Engineer: The target is the endoribonuclease Nob1, with this sequence: MRKHQKALVLDTSAFISGFDPLALAEETYSVPEVRDELLDGSMAKTRFDASIETGKLKIIEPETKYIEQVKSISTKVGDIGLLSEADLAVLALALKLKEAGLESIIATDDYSIQNVAERMGLKFIPLANLGIRYQLHWVLYCPACGNRYPPEEKVATCINCGTELKRKPIRRKPVKRKT

The starting design is a 67-residue minibinder: QSERREYRERFMREFIQLFIKYTKQRFQDIMESDDDDGEERLKIFLADVKDDLIFLVRLYAVMRAQQ

The predicted pose of the binder on its target:
Amino acid sequence: MRKHQKALVLDTSAFISGFDPLALAEETYSVPEVRDELLDGSMAKTRFDASIETGKLKIIEPETKYIEQVKSISTKVGDIGLLSEADLAVLALALKLKEAGLESIIATDDYSIQNVAERMGLKFIPLANLGIRYQLHWVLYCPACGNRYPPEEKVATCINCGTELKRKPIRRKPVKRKT
Amino acid sequence: QSERREYRERFMREFIQLFIKYTKQRFQDIMESDDDDGEERLKIFLADVKDDLIFLVRLYAVMRAQQ
């Protein structure tokens, strides 16, 4: 019987923030939906693909039953509208790996993922624990007028001008260790 | 053995070519931007390049260890 091996499950923000699966001894995992969210022509996607080629990053599409469990809980906590398809798949993969006997840990700073994970009894750690020095936060913005919206808003168009909203990451200053 | 070496060298070459291409693109985008936060964007870019170079070193080590 296999002892609890750590399985680090990574969301889109980890890769955008520069996480490196090659830096860890533990097996790392993600889902095809995360790859789909990474921009073509970016180093984040290039590193993602290279990590798969080395075997240090494993890609698993979780079965529908795990996705449905995540959706059910996300609806109950009111977070379903804040989670992308990739976020749902990450949570579902973490659940699958835990039920397979692995110590599944989600690496994320996304509060909506963390909230659902906590309700499901899934472990998570912040990206700072992986040595990532910048935290990325997403905003919705109107490219025509510059208005910004929290990423959890359920609006598709700018209330001022009707232009389709876009997402962009915003980096914050590095977190300093307190002594 | 020589087939594995050729594969490793080709894979590394392709990664380096993409790294150079995308890094040049990002630098050009920063230098062509006229917004107020150009210095901060440049600092973030340089930190990203450092992380990509560290990744490249690790990639080489992992590829060598897999023979």
């Amino acid at each position: 019987m296999r002892k609890h091996q750590k399985a680090l499950v990574l969301d889109t923000s980890a890769f955008i923030s520069g996480f490196d699966p090659l830096a860890l001894a533990e097996e790392t995992y993600s889902v095809p939906e995360v790859r789909d969210e990474l921009l073509d022509g970016s180093m984040a996607k290039t590193r993602f693909d290279a990590s798969i080629e080395t075997g240090k990053l494993k890609i698993i599409e979780p079965e529908t039953k795990y996705i449905e469990q995540v959706k059910s809980i996300s609806t109950k906590v009111g977070d379903i509208g804040l989670l992308s398809e990739a976020d749902l798949a990450v949570l579902a993969l973490a659940l699958k790996l835990k039920e397979a006997g692995l110590e599944s840990i989600i690496a994320t700073d996304d509060y909506s993922i963390q909230n659902v994970a906590e309700r499901m009894g899934l472990k998570f750690i912040p990206l700072a624990n992986l040595g990532i020095r910048y935290q990325l936060h997403w905003v919705l913005y109107c490219p025509a007028c510059g208005n910004r919206y929290p990423p959890e808003e359920k609006v598709a168009t700018c209330i001022n001008c009707g232009t389709e909203l876009k997402r962009k990451p915003i980096r914050r200053k590095p977190v300093k260790r307190k002594t | 053995q020589s087939e594995r070496r050729e594969y490793r060298e080709r894979f590394m070459r392709e990664f380096i070519q993409l790294f150079i291409k995308y890094t040049k693109q990002r630098f050009q985008d920063i230098m062509e931007s006229d917004d107020d936060d150009g210095e901060e964007r440049l600092k973030i870019f340089l930190a990203d390049v450092k992380d990509d170079l560290i990744f490249l070193v690790r990639l080489y080590a992992v590829m060598r260890a897999q023979q």

Where does it sit on the target?

Analyst: Its helices 1 and 2 cover a largely helical patch that includes Nob1's L22, M43, T46, A50 and T54. Charged target residues lie in and around the patch, including D20, R47 and E53, and helix 2 also reaches Nob1's R133 and R171. Every structure and change in binding here is a model's prediction, not a measurement.

Engineer: With the starting design as the baseline, what do Y7L and F55N do?

Analyst: They are predicted to weaken binding greatly. In the baseline, binder Y7 hydrogen-bonds to target E53 and rests against it, while binder F55 lies among target D20, L22, R47 and A50. Leucine cannot make that hydrogen bond, and asparagine is a small, polar substitute for an aromatic ring. Either loss could matter, but the design has no reliable placement on Nob1, so its new contacts are unknown.

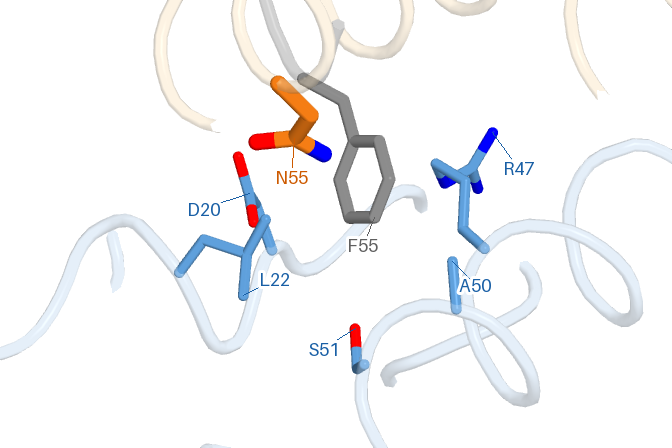
F55N overlaid on the baseline pose, with the old side chain gray, the new one orange, and target D20, L22, R47, A50 and S51 blue. Throughout, dashed lines are the polar contacts of just the one model drawn; the discussion ignores those that don't recur across predictions.

Engineer: What about L18G with Y22F?

Analyst: Predicted binding is much weaker. Binder L18 leans on target T46, and glycine gives up that contact. F22 still covers target G41, S42 and M43, as the tyrosine does. Glycine may also loosen helix 1, but its effect cannot be separated from the loss of the tyrosine hydroxyl.

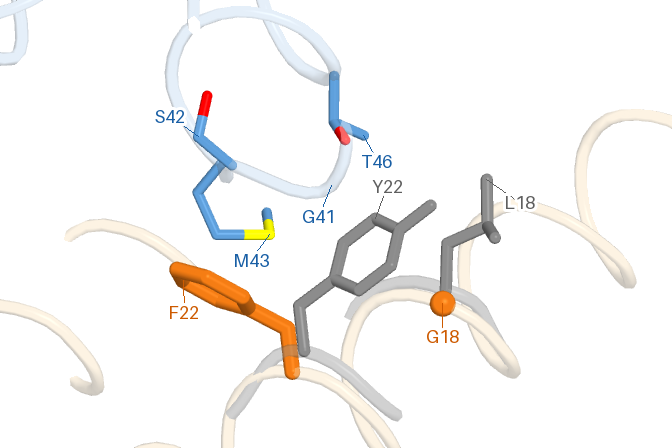
Y22F and L18G beside target G41, S42, M43 and T46.

Engineer: How does the design with Y7K and Q66M fare?

Analyst: It is expected to bind more weakly than the baseline. K7 forms a salt bridge with target E53 in place of the tyrosine's hydrogen bond and packing. M66 touches target T54 but lacks the glutamine's hydrogen bond to that residue's backbone. Elsewhere, binder D48 loses its salt bridge to target R171. The new charge pair apparently does not repay these losses.

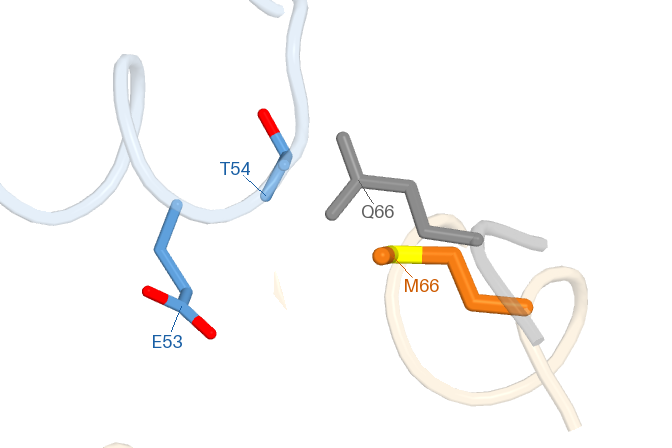
Q66M near target E53 and T54, with the old binder overlaid on the new pose.

Engineer: And L18I, I44F, K50R and L53I together?

Analyst: That set weakens predicted binding. I18 keeps the contact with target T46, and binder position 53 has no lasting contact before or after. Unlike I44, F44 engages Nob1, lying against Y134 and P174 with a backbone hydrogen bond to Y134. However, binder R50 brings its positive charge close to target R133. That repulsion may outweigh the added contacts, though the isoleucines could also contribute.

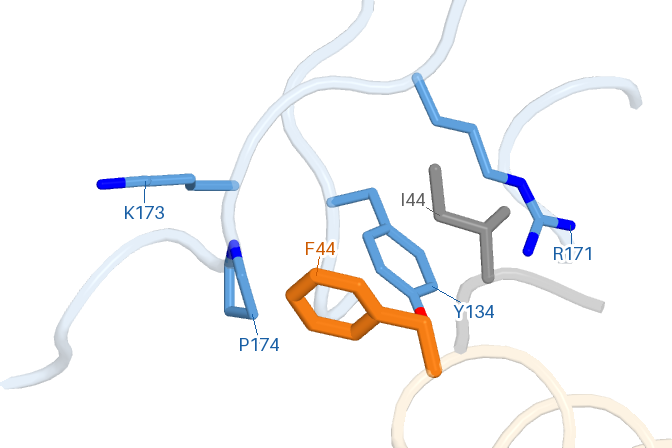
I44F with target Y134, R171, K173 and P174.

Engineer: What happens when K50R is paired with Y22E?

Analyst: Binding is predicted to weaken sharply. Where the tyrosine spans target G41, S42 and M43, E22 only grazes M43. Binder L18 picks up a contact with target G41, and R50 makes no stable contact this time. The likelier cause is the missing ring, since a charged glutamate is a poor cover for backbone and methionine.

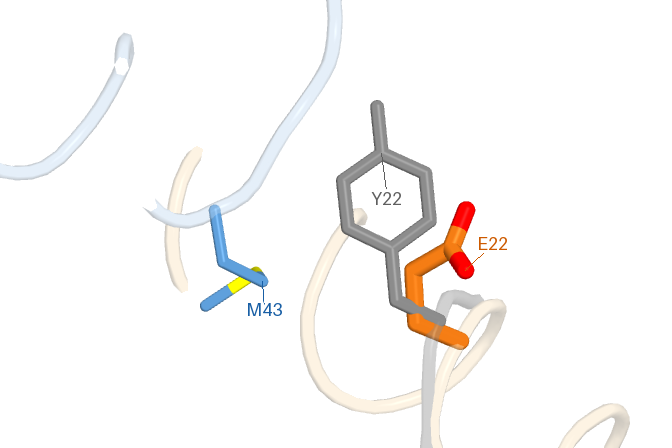
Y22E next to target M43, with the old binder superimposed on the new pose.

Engineer: Suppose the mutations are F19Y and Y22F.

Analyst: The prediction is far weaker binding. Both original rings touch target M43, and Y22 also reaches G41 and S42. The mutations merely add a hydroxyl to one ring and remove it from the other, yet the design cannot be placed with confidence. A polar group may be unwelcome beside M43, or the Y22 hydroxyl may matter in a way the baseline contacts don't show.

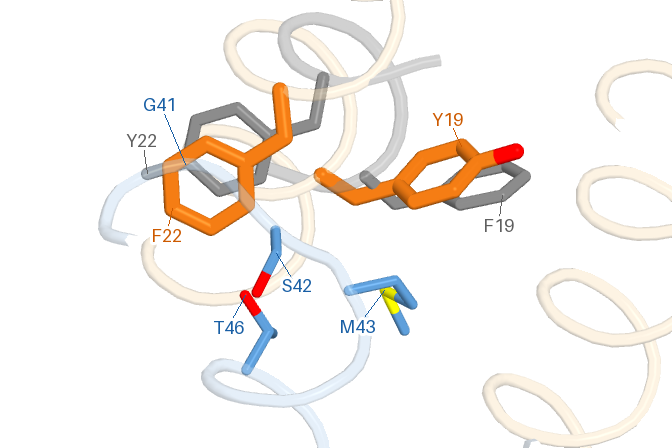
Y22F and F19Y alongside target G41, S42, M43 and T46.

Engineer: What comes of F11M and D51G?

Analyst: They weaken computed binding. M11 retains the phenylalanine's contacts with target A50 and E53, but G51 loses the salt bridge to target R133, and the one between binder D48 and target R171 goes too. Binder L18 now touches target G41, and Y22 hydrogen-bonds to its backbone. Those gains seem too small to offset the lost charge pairs and the possible cost of glycine in a helix.

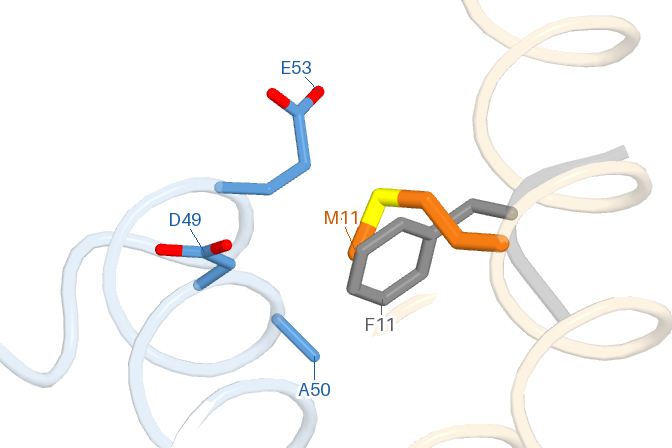
F11M near target D49, A50 and E53, with the old binder set onto the new pose.

Engineer: And F11L with L18R?

Analyst: Predicted binding is about unchanged, so the starting design remains the baseline. L11 keeps contact with target E53 but no longer reaches A50. R18 rests on target T46 as leucine does, plausibly through the hydrocarbon part of its side chain. Both positions appear to allow some variety, unless the two effects cancel.

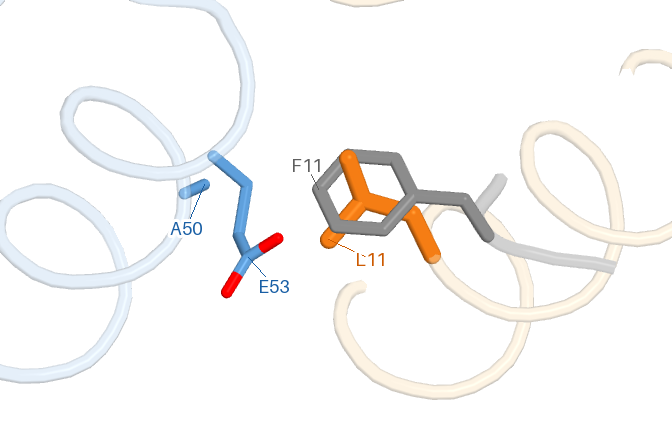
F11L beside target A50 and E53.

Engineer: What do A47M, F55L, L59I and Q66N do as a group?

Analyst: They are predicted to weaken binding severely, leaving no dependable pose. In the baseline, binder A47 only brushes target Y134, F55 and L59 both meet target L22 and A50, and Q66 bonds to the backbone of target T54. Positions 55 and 59 stay hydrophobic, so shape may matter as well as greasiness. The shorter N66 or the bulkier M47 could also be responsible.

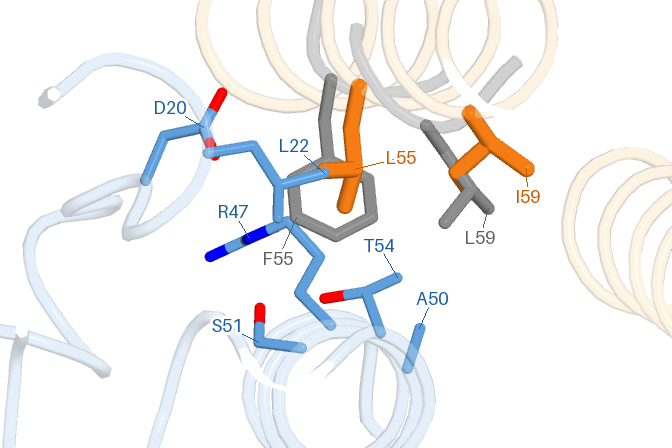
F55L and L59I overlaid on the baseline pose, among target D20, L22, R47, A50, S51 and T54.

Engineer: How about F55Q and R58Y?

Analyst: Much weaker binding is expected, and the binder's position becomes uncertain. Binder R58 normally forms a salt bridge with target D20 and lies across L22 and A23. Tyrosine cannot supply that charge, and glutamine removes the neighbouring ring at 55. The pair probably undermines both charge pairing and nonpolar packing in one area.

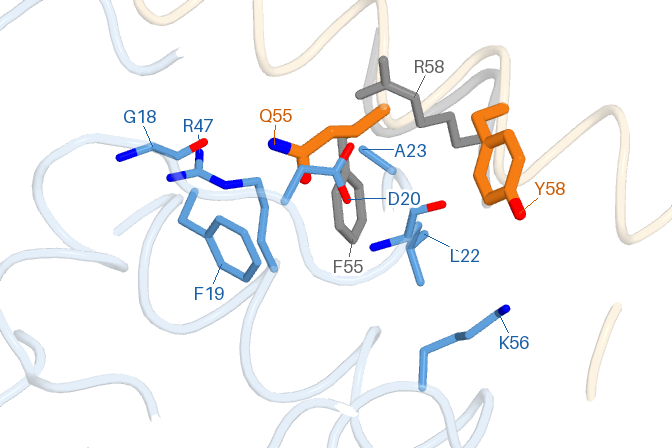
F55Q and R58Y placed on the baseline pose, with target residues including D20, L22, A23 and R47.

Engineer: What is the result of L18D with I44Q?

Analyst: This pair is predicted to strengthen binding, and the design becomes the baseline. D18 stays against target T46. Whereas I44 has no persistent partner, Q44 both rests on target Y134 and hydrogen-bonds to it. Glutamine's reach and polar tip suit a tyrosine neighbour, making this a plausible source of the gain, although D18 may share the credit.

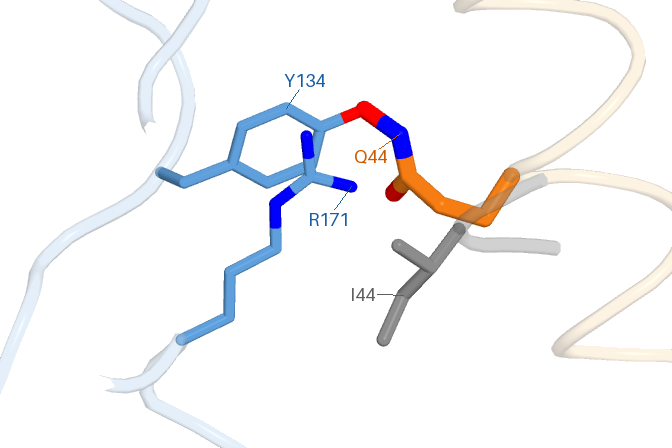
I44Q with target Y134 and R171.

Engineer: On that baseline, what do Q1S, F11L, F15V and L46R do?

Analyst: They strengthen predicted binding further, and all four carry forward into the baseline. Binder positions 1 and 46 make no stable target contact in either form. L11 keeps target E53 but loses A50, and V15 touches only T46, where F15 also reaches M43, R47 and A50. Meanwhile, binder D18 gains a hydrogen bond to target T46. Smaller side chains might let helix 1 settle into that bond, but the contacts alone don't explain why less packing does better.

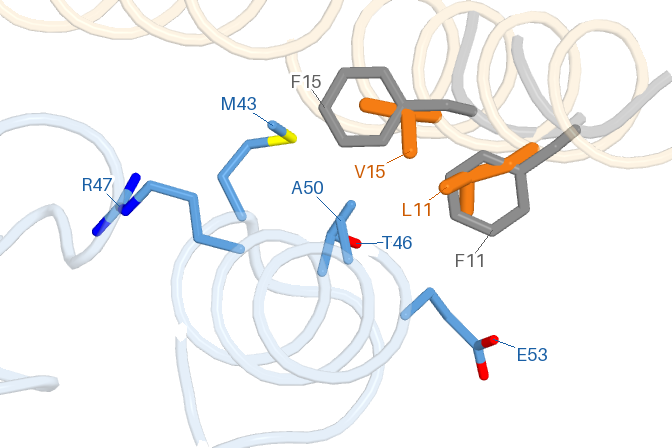
F15V and F11L facing target M43, T46, R47, A50 and E53.

Engineer: From there, what about D18W and D51E?

Analyst: Modelled binding weakens greatly. W18 spreads over target G41, S42, M43 and T46 but loses the hydrogen bond to T46. Binder Y22 loses contact with G41 and S42, and F19 with M43, which F55 now touches. E51 still meets target R133, but without a salt bridge. The tryptophan seems to displace its aromatic neighbours, and the longer acid may position its charge poorly.

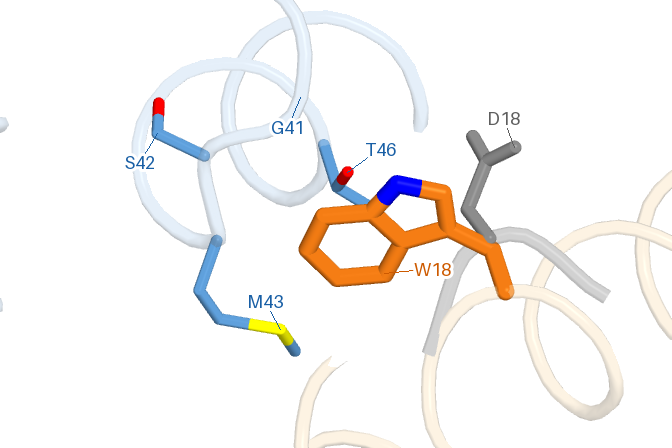
D18W beside target G41, S42, M43 and T46.

Engineer: How does a design with D18Q, Y22R, E40N and F55M compare?

Analyst: Its predicted binding is far weaker, with no trustworthy pose to inspect. The mutations replace the aspartate bonded to target T46, the ring over G41 to M43, and the ring beside L22 and R47. Binder E40 only skims target P174 to begin with. Losing both aromatics is a reasonable explanation, though no single mutation can be blamed.

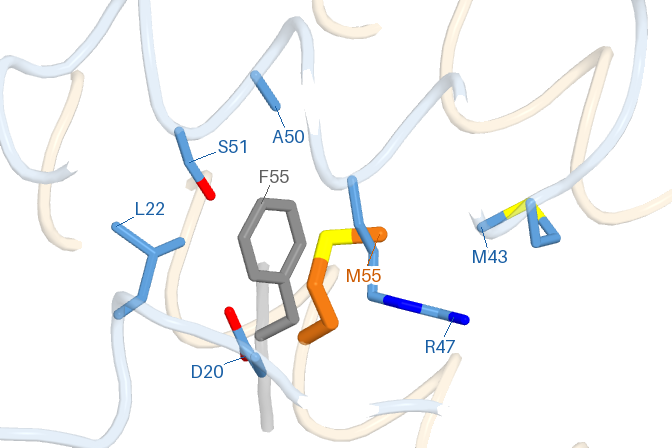
F55M among target D20, L22, M43, R47, A50 and S51.

Engineer: And Y7R with Q44R?

Analyst: Expected binding stays about level, so the baseline stands. R7 trades a hydrogen bond with target E53 for a salt bridge. R44 leaves target Y134 and only brushes H137, while binder D48 and D51 lose their salt bridges to target R171 and R133. The new pairing may compensate, but the contacts do not readily account for an even result.

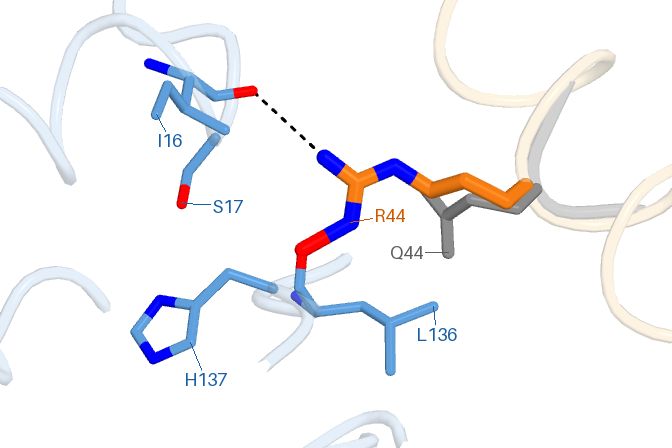
Q44R near target I16, S17, L136 and H137, with the old binder overlaid on the new pose.

Engineer: Which design comes out best overall?

Analyst: The one carrying Q1S, F11L, F15V, L18D, I44Q and L46R. It is predicted to bind more strongly than the starting design, with a confidently modelled interface. Its sequence is: SSERREYRERLMREVIQDFIKYTKQRFQDIMESDDDDGEERLKQFRADVKDDLIFLVRLYAVMRAQQ

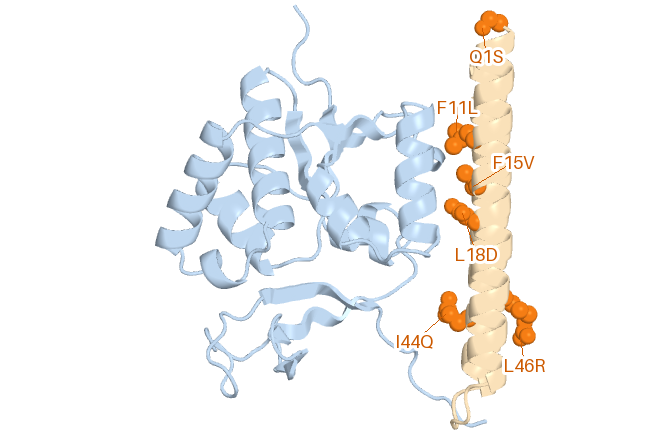
The final complex, with Nob1 pale blue, the binder pale orange, and the side chains that differ from the start as orange spheres.

Engineer: So what does this target want from a binder?

Analyst: The predictions favor keeping binder F55 against target L22, R47 and A50, with L59 alongside, and binder Y22 and F19 over target M43. Every design that changes F55 or Y22 fares far worse, even with a conservative replacement. Mutations always come in groups, however, so each position's role is an inference.

Around that core, the favored design matches charges: binder R58 with target D20, and binder D37, D48, D51 and D52 with target K173, R171, R133 and R47, respectively. It also has hydrogen bonds from binder D18 to target T46, Q44 to Y134, Y7 to E53, and Q66 to the backbone of T54. Smaller hydrophobic side chains suffice at binder positions 11 and 15.

The predictions argue against glycine at helical contact positions, a bulky ring at 18 that competes with Y22, and positive charge close to target R133. They favor preserving the aromatic core and adding well-placed polar partners around it.